Side-chain swaps in an antibody Fv against an Elizabethkingia transcriptional regulator

A protein surface that mixes acidic, basic and hydrophobic side chains with exposed backbone poses a chemical problem: a binder must cover the nonpolar patches while replacing the hydrogen bonds that polar groups make with water. Here that surface belongs to a winged helix-turn-helix transcriptional regulator from Elizabethkingia. All structures and binding effects below are computed, and none is measured in a laboratory.

Target sequence: MRTTSIIANKAINKESIYDRIIKGLTKIKKGSFRDIAEASGLSEQQVWKRLSELERMGMIEYTDEIRICKISGRSVGVWRLL

Starting Fv: VH: QVQLTESGPGLVAPSQSLSITCTVSGFSLTRYQVHWVRQPPGKGLEWLVVIVSNGDTAYNSALKSRLSISKDNSKSQVFLKMNSLQTDDTAMYYCARGPSSNYWGQGTTLTVSS VL: DIELTQSPATLSVTPGDSVSLSCRASQSVRNFLHWYQQKSHESPRLLIKYADSLVSGIPSRFSGSGSGTDFTLSINSVETEDFGMYFCQQNFMFPFTFGGGTKLEIK

Predicted starting complex, target first:
């Protein structure tokens, strides 16, 4: 039985997720959404929609680099901090 | 400034092999990919292959059995080989840094004719 | 493979006209669709990247729109240097593919 409860605020969670994404991307300098998820300790689902939001805020952008995803065999774009 | 320059044999007989070199300057092959794209006379563009910064490659599957790409990062050179040339391989061959960038070579013409 | 179908094949216009060129993808490419211009004896020149982002140095009379499967390149008030071939290109999925092109020619 849990003796504590965790209260999450959606606005606080969003800022925490943004901060973790920025910290992760700072460490790796650039990466696909999967690289960012791994570096940030987040799931791919937690990351993917946040990247478009961060892009609209002017915080990140796609680079002119592509990578080949070893899992899917598809090309994936690479993000960097602005 | 970013430049890409293709060099190749010009004229090759059918069934022979093509070897074309793309020499790049103004950027590092350890950071950016290079694509090969061809264009038959009077026709559209056909993507052939890419080599990305870590050396991974992706090939146009229709041509994969005849194509190979490699690079020498220290010489800033990318190499395209194509075997078993036919007359319909006659085209302008371009190297480009990426399909979403404005960095293309001038192209080099390959004519496959007996 | 993702097929890109461009229409019309040829567009004959007078300088000063405004035109729209269509590119339809056989399946969604999201916004990974780019527009190139190619004049005789020249390499392709990138105009628009990621459906609607104007490339630095390209005149503002060029614009792009669309997402998914339907894309448009617009040229507001065509100038004489704009005549030539226009190609769309997708880099969503290998193999990367180009459209068959639209020829923009003087009427």
């Amino acid at each position: 039985m849990r003796t504590t409860s965790i209260i999450a605020n959606k606005a606080i969670n969003k800022e925490s997720i943004y901060d973790r994404i920025i910290k992760g991307l700072t460490k790796i300098k650039k990466g696909s959404f999967r690289d960012i998820a791994e570096a940030s300790g987040l799931s791919e689902q937690q990351v993917w929609k946040r990247l478009s939001e961060l892009e609209r805020m002017g915080m990140i952008e796609y680079t002119d680099e592509i990578r080949i995803c070893k899992i899917s065999g598809r090309s994936v774009g690479v993000w960097r901090l602005l | 400034q970013v430049q890409l320059t293709e060099s190749g044999p010009g004229l090759v007989a059918p069934s022979q092999s093509l070897s074309i070199t793309c020499t790049v300057s103004g950027f590092s092959l350890t950071r950016y990919q290079v694509h090969w794209v061809r264009q038959p006379p009077g026709k559209g563009l056909e993507w052939l292959v890419v080599i990305v910064s870590n050396g991974d490659t992706a090939y146009n599957s229709a041509l994969k059995s005849r194509l190979s790409i490699s690079k020498d990062n220290s010489k800033s050179q990318v190499f395209l080989k194509m075997n078993s040339l036919q007359t319909d391989d006659t085209a302008m061959y371009y190297c480009a840094r990426g399909p979403s960038s404005n960095y293309w070579g001038q192209g080099t013409t390959l004519t496959v004719s007996s | 493979d993702i097929e890109l179908t461009q229409s019309p094949a040829t567009l004959s216009v007078t300088p000063g006209d405004s035109v729209s060129l269509s590119c339809r993808a056989s399946q969604s490419v999201r916004n990974f669709l780019h527009w190139y211009q190619q004049k005789s004896h020249e390499s392709p020149r990138l105009l628009i990247k990621y459906a609607d982002s104007l490339v630095s140095g390209i005149p503002s009379r060029f614009s792009g729109s669309g997402s998914g499967t339907d894309f448009t390149l617009s040229i507001n008030s065509v100038e004489t240097e704009d005549f030539g071939m226009y190609f769309c290109q997708q880099n969503f999925m290998f193999p990367f593919t180009f459209g068959g092109g639209t020829k923009l020619e003087i009427k």

Binder residues carry H: or L: for the heavy or light chain, and target residues have no prefix. Numbering is sequential along each chain. Each mutant is made from, and compared with, the running best, which is initially the starting Fv.

H:Q33R is evaluated for its effect on binding, and the prediction is strongly unfavorable. The glutamine, in CDR-H1, hydrogen-bonds to the backbone of D64 and I66 and packs against I66. The mutant has no reliable bound structure. Arginine may be too long for a position so near the target backbone.

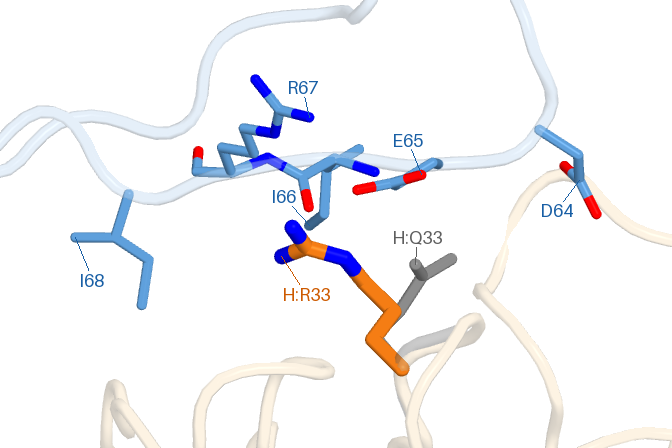
H:Q33R overlaid on the earlier pose near D64, E65 and I66, with the old side chain gray, the new one orange and target residues blue. Throughout, dashed lines are the polar contacts of just the one model drawn; the text follows the consensus of the predictions, so the two can differ.

Checked in silico, H:Y32A looks like an upgrade, and it becomes the running best. The CDR-H1 tyrosine rests against D64, whereas alanine only grazes E65. Elsewhere, H:S53 gains hydrogen bonds to E65 and R67, and the positive charges of H:R31 and K30 are no longer close. Removing the ring plausibly lets the heavy chain settle into a better polar fit.

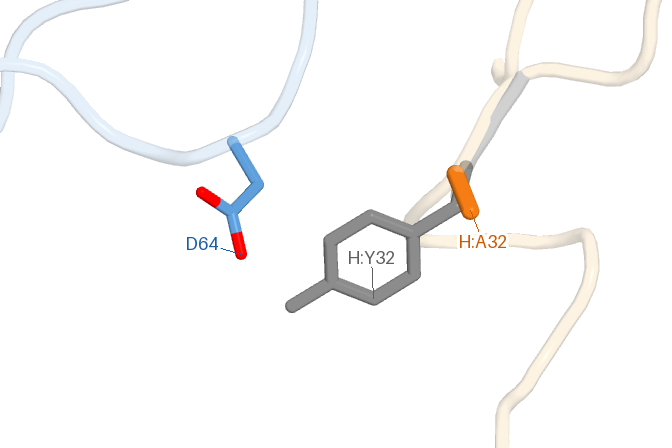
H:Y32A beside D64.

Once H:D56K, H:T57F and L:F94P are made together, the predicted interaction is severely undermined. In CDR-H2, H:D56 lies against K70 and H:T57 brushes I68. In CDR-L3, L:F94 packs on I68, R74 and S75 and forms a backbone hydrogen bond with G73. No dependable pose emerges. Lysine could repel K70, and proline lacks both the aromatic ring and a backbone NH, but the causes cannot be separated.

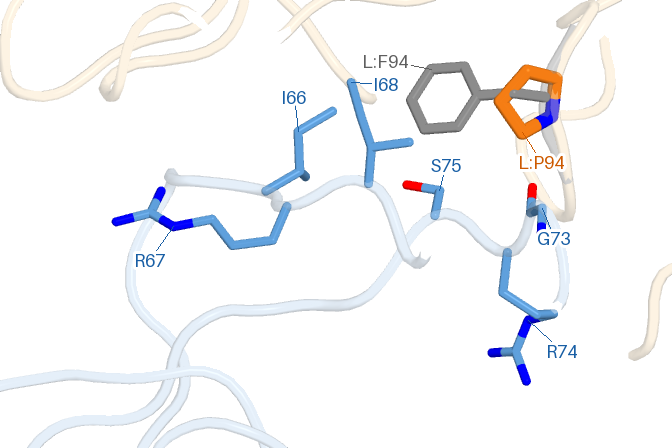
L:F94P overlaid on the earlier pose near I68, G73, R74 and S75.

With H:Q33D, predicted binding goes up, and the swap is kept. Aspartate retains the hydrogen bond to the I66 backbone, gives up the one to D64, and packs on E65 instead of I66. L:F94 and L:F96 gain packing on I66, and L:Y50 on Y62. The nearby negative charge of E65 should be a cost, so the benefit more likely comes from a shorter side chain letting the light chain close in.

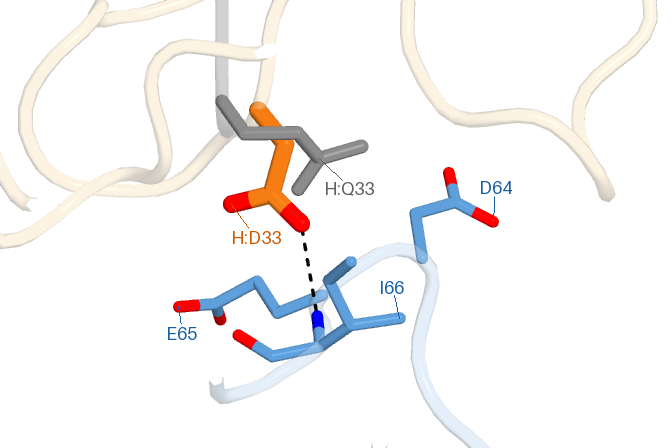
H:Q33D with D64, E65 and I66.

The computed effect of L:F92M with L:M93W is improved engagement, and both are carried forward. Methionine preserves the packing on R74 and the backbone pairing with S75, though a backbone hydrogen bond to R74 is lost. At the next CDR-L3 position, tryptophan packs on R74 where methionine only skimmed S72 through S75. An indole suits arginine's flat, cationic end, but neither swap is tested alone.

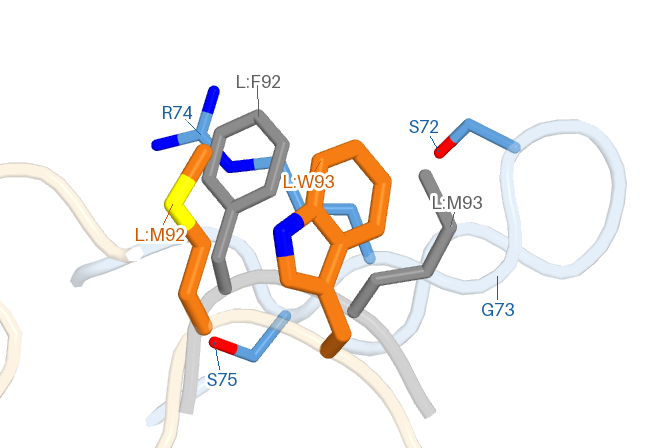
L:F92M and L:M93W beside S72, G73, R74 and S75.

For H:R31S, the predicted effect is neutral, and the running best stands. The CDR-H1 arginine makes a backbone hydrogen bond with K30, while serine sits in faint contact with K30 and E65. The long basic side chain appears dispensable.

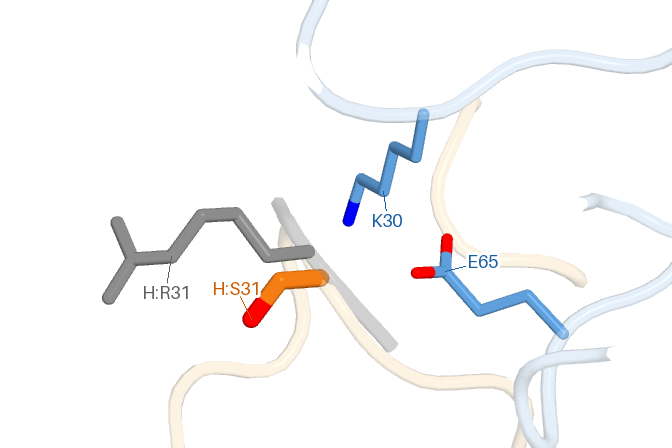
H:R31S near K30 and E65.

In silico, L:M92L with L:F96L looks like a downgrade. L:L92 still hydrogen-bonds to S75 but no longer packs on R74. At the end of CDR-L3, L:F96 covers I66 and S75, whereas leucine makes no lasting contact. Either loss of packing could be responsible, suggesting that hydrophobicity is insufficient without the shape to reach the target.

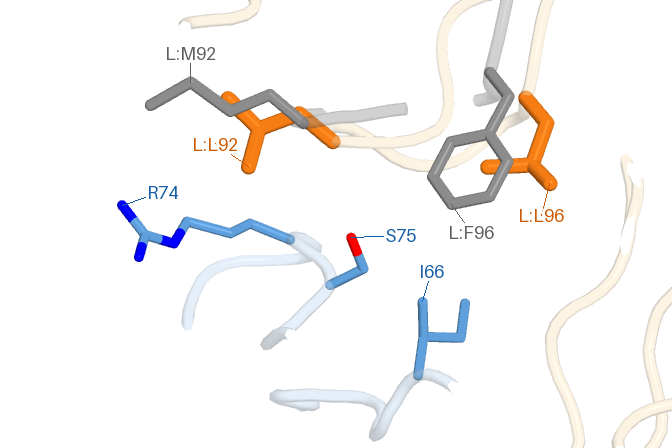
L:M92L and L:F96L with I66, R74 and S75.

Once H:R97S is made, the modelled interaction is weakened. The CDR-H3 arginine forms a salt bridge with D64, and serine, short and uncharged, has no steady contact. New packing of L:F94 on G73 apparently fails to compensate for the lost ion pair.

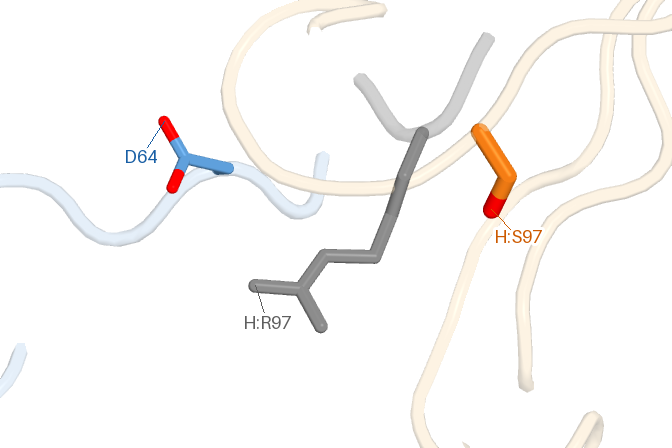
H:R97S and D64.

If L:M92L is combined with L:F94L, predicted binding goes down. This time L:L92 keeps the methionine's contacts. L:L94 retains I68 and the backbone bond to G73, and packs on G73, but releases I66, R74 and S75. H:V52 also leaves I68. The pattern points toward the missing ring, although the swaps are not separated.

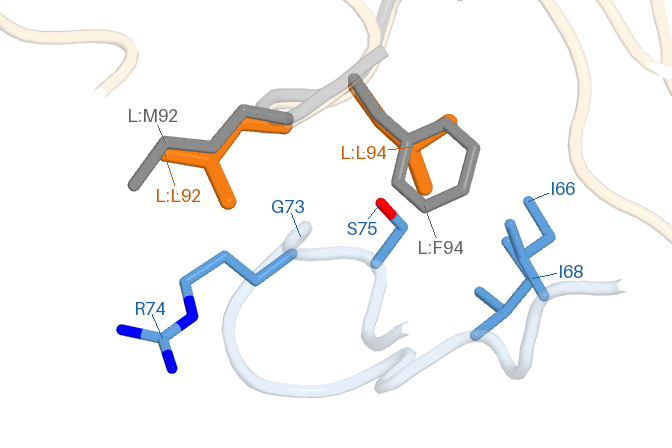
L:F94L and L:M92L with I66, I68, G73, R74 and S75.

Together, H:R31S, L:M92L and L:F96L reduce computed engagement. Packing is again lost from L:92 to R74 and from L:96 to I66 and S75. The backbone bond to K30 disappears, and H:V52 comes off I66. The serine, neutral alone, does not rescue the leucine pair.

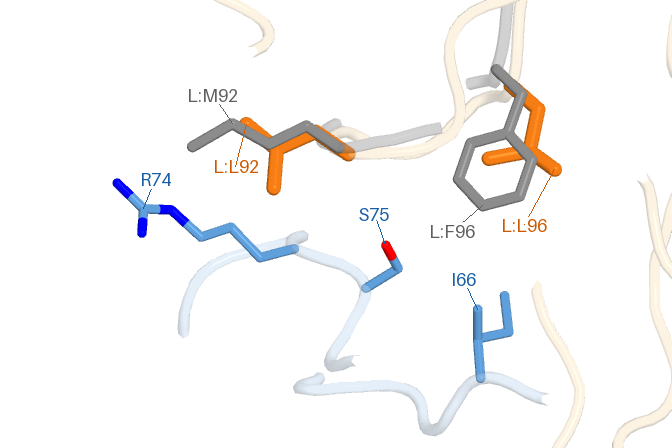
L:M92L and L:F96L beside I66, R74 and S75.

L:F94M is evaluated alone, and the prediction is highly unfavorable. Like leucine, methionine holds I68 and G73 but loses I66, R74 and S75. L:M92 also stops packing on R74. A broad, rigid ring seems to bridge these target strands in a way that neither aliphatic side chain can.

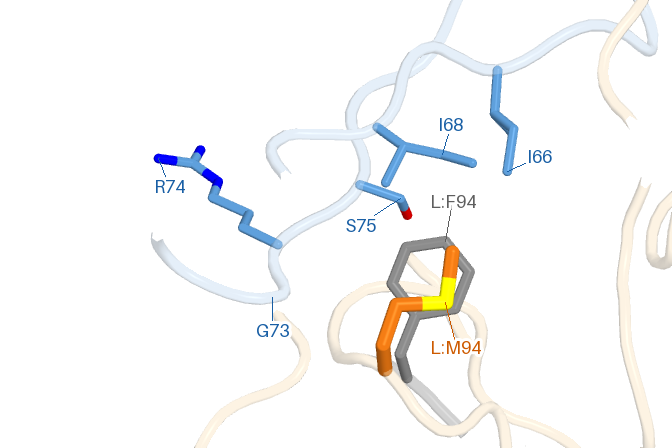
L:F94M among I66, I68, G73, R74 and S75.

Checked computationally, the reversion H:D33Q looks like a major downgrade. Glutamine keeps the I66 backbone bond, removes the like-charge pairing with E65 and packs on I66 itself. However, L:F94 loses I66 and L:Y50 loses Y62, consistent with the longer side chain holding the light chain away.

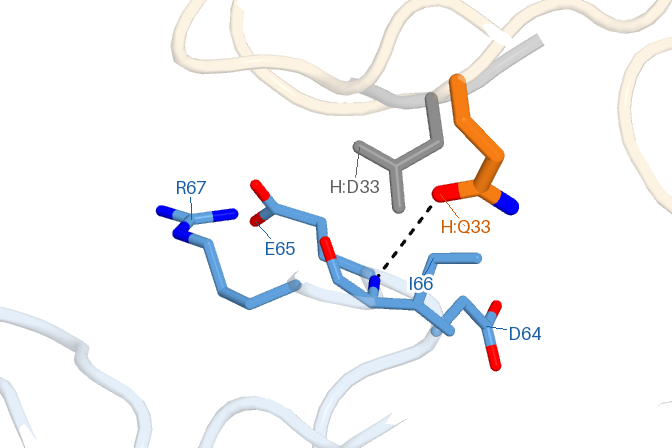
H:D33Q with D64, E65, I66 and R67.

Once H:R31S, H:P99L and L:N91A are made, the predicted interaction is strengthened, and this mutant becomes the running best. H:S31 trades the K30 backbone bond for glancing contact. In CDR-H3, proline just reaches D64, and leucine has no persistent contact. In CDR-L3, alanine keeps asparagine's hydrogen bond to S75, which uses the binder's backbone. These contacts do not explain the gain, and no single swap can be credited.

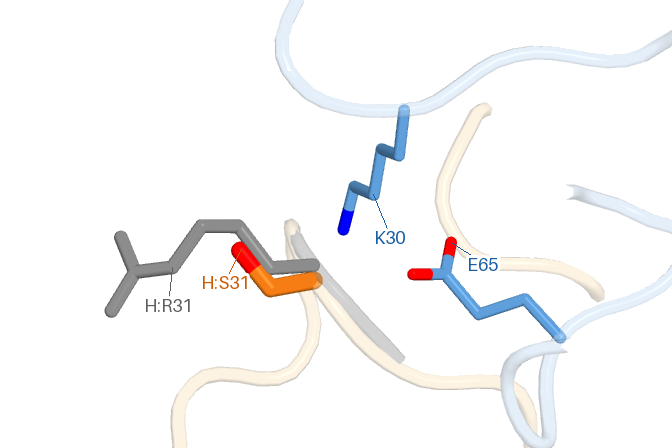
H:R31S beside K30 and E65.

With H:D33F, H:G98A and L:W93Y, predicted binding falls sharply. The replaced residues respectively bond to the I66 backbone, brush D64 from CDR-H3 and pack on R74. The mutant cannot be placed with confidence. Phenylalanine is bulky and cannot make the aspartate's hydrogen bond, but the other swaps may contribute.

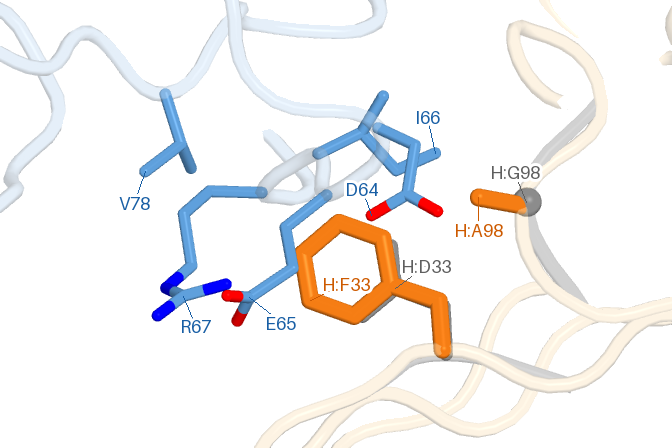
H:D33F and H:G98A overlaid on the earlier pose near D64, E65 and I66.

In the updated background, H:D33Q greatly reduces computed engagement. Glutamine bonds to the backbone of D64 and I66 and packs on E65 and I66. Yet H:S101 loses its hydrogen bond and packing with D64, and L:F32 leaves Y62. Again, a side chain well connected locally seems to cost contacts elsewhere.

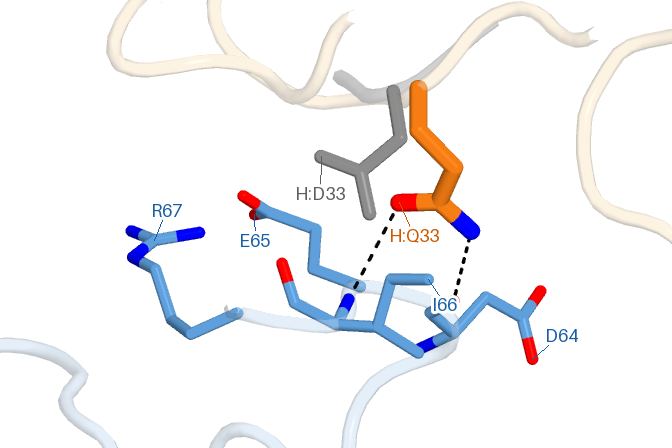
H:D33Q beside D64, E65, I66 and R67.

For H:S31G, H:D56N and H:G98L together, the prediction is strongly unfavorable. The first two swaps leave marginal contacts unchanged, with K30 and E65 and with I68, respectively. Leucine loses glycine's light touch on D64, and L:A91 loses its bond to S75. Replacing glycine may distort CDR-H3, although this remains untested in isolation.

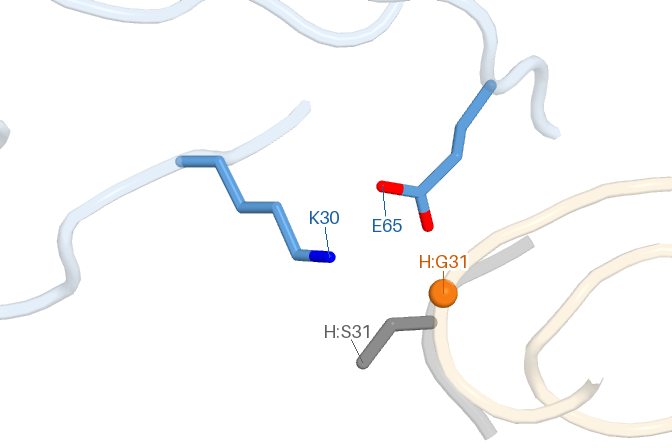
H:S31G near K30 and E65.

In silico, H:A58F, H:R97H and L:W93D look like a steep downgrade. Beforehand, H:A58 in CDR-H2 packs on I68, H:R97 pairs with D64 and L:W93 lies on R74. Afterward, no credible pose is found. Crowding at I68, a short and mostly neutral histidine, and loss of the indole are all possible causes.

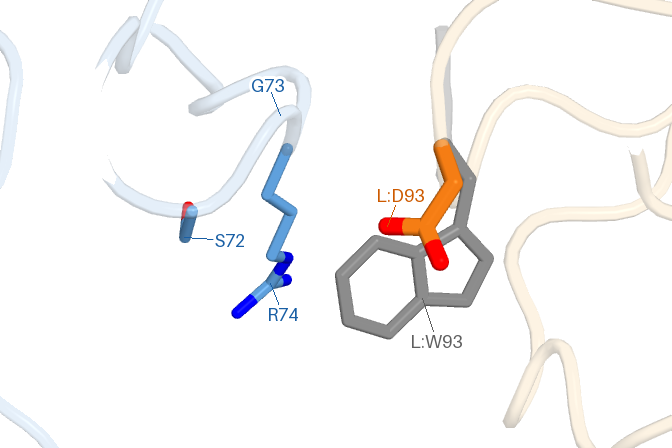
L:W93D overlaid on the earlier pose near S72, G73 and R74.

The best design overall carries H:R31S, H:Y32A, H:Q33D, H:P99L, L:N91A, L:F92M and L:M93W. It is predicted to bind far better than the starting Fv, with a confidently modelled interface.

Final Fv: VH: QVQLTESGPGLVAPSQSLSITCTVSGFSLTSADVHWVRQPPGKGLEWLVVIVSNGDTAYNSALKSRLSISKDNSKSQVFLKMNSLQTDDTAMYYCARGLSSNYWGQGTTLTVSS VL: DIELTQSPATLSVTPGDSVSLSCRASQSVRNFLHWYQQKSHESPRLLIKYADSLVSGIPSRFSGSGSGTDFTLSINSVETEDFGMYFCQQAMWFPFTFGGGTKLEIK

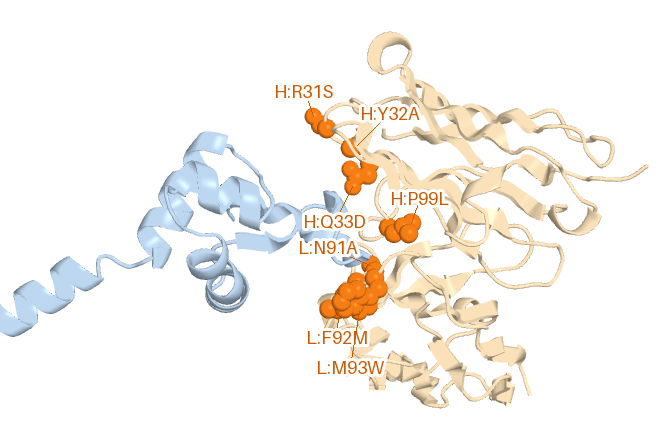
The final complex, with the target pale blue, the binder pale orange and side chains differing from the start as orange spheres.

The predictions favor aromatic cover over the target's strands and compact polar groups along their edge. Phenylalanine at L:94 spans I66, I68, R74 and S75, supported by L:F96 and H:V52. L:M92 and L:W93, favored as a pair, pack on R74, while L:F32 and L:Y50 meet Y62 and the CDR-L3 backbone bonds to G73 and S75. D64 is best served by arginine at H:97, accompanied by H:S101. Alanine at H:32 goes with H:S53 reaching E65 and R67, and aspartate is preferred at H:33 despite neighboring E65.

The predictions disfavor longer side chains at H:33, aliphatic replacements for L:F94 and removal of the D64 salt bridge. Replacing L:F96 or H:G98 also looks risky, although that evidence comes only from combined swaps.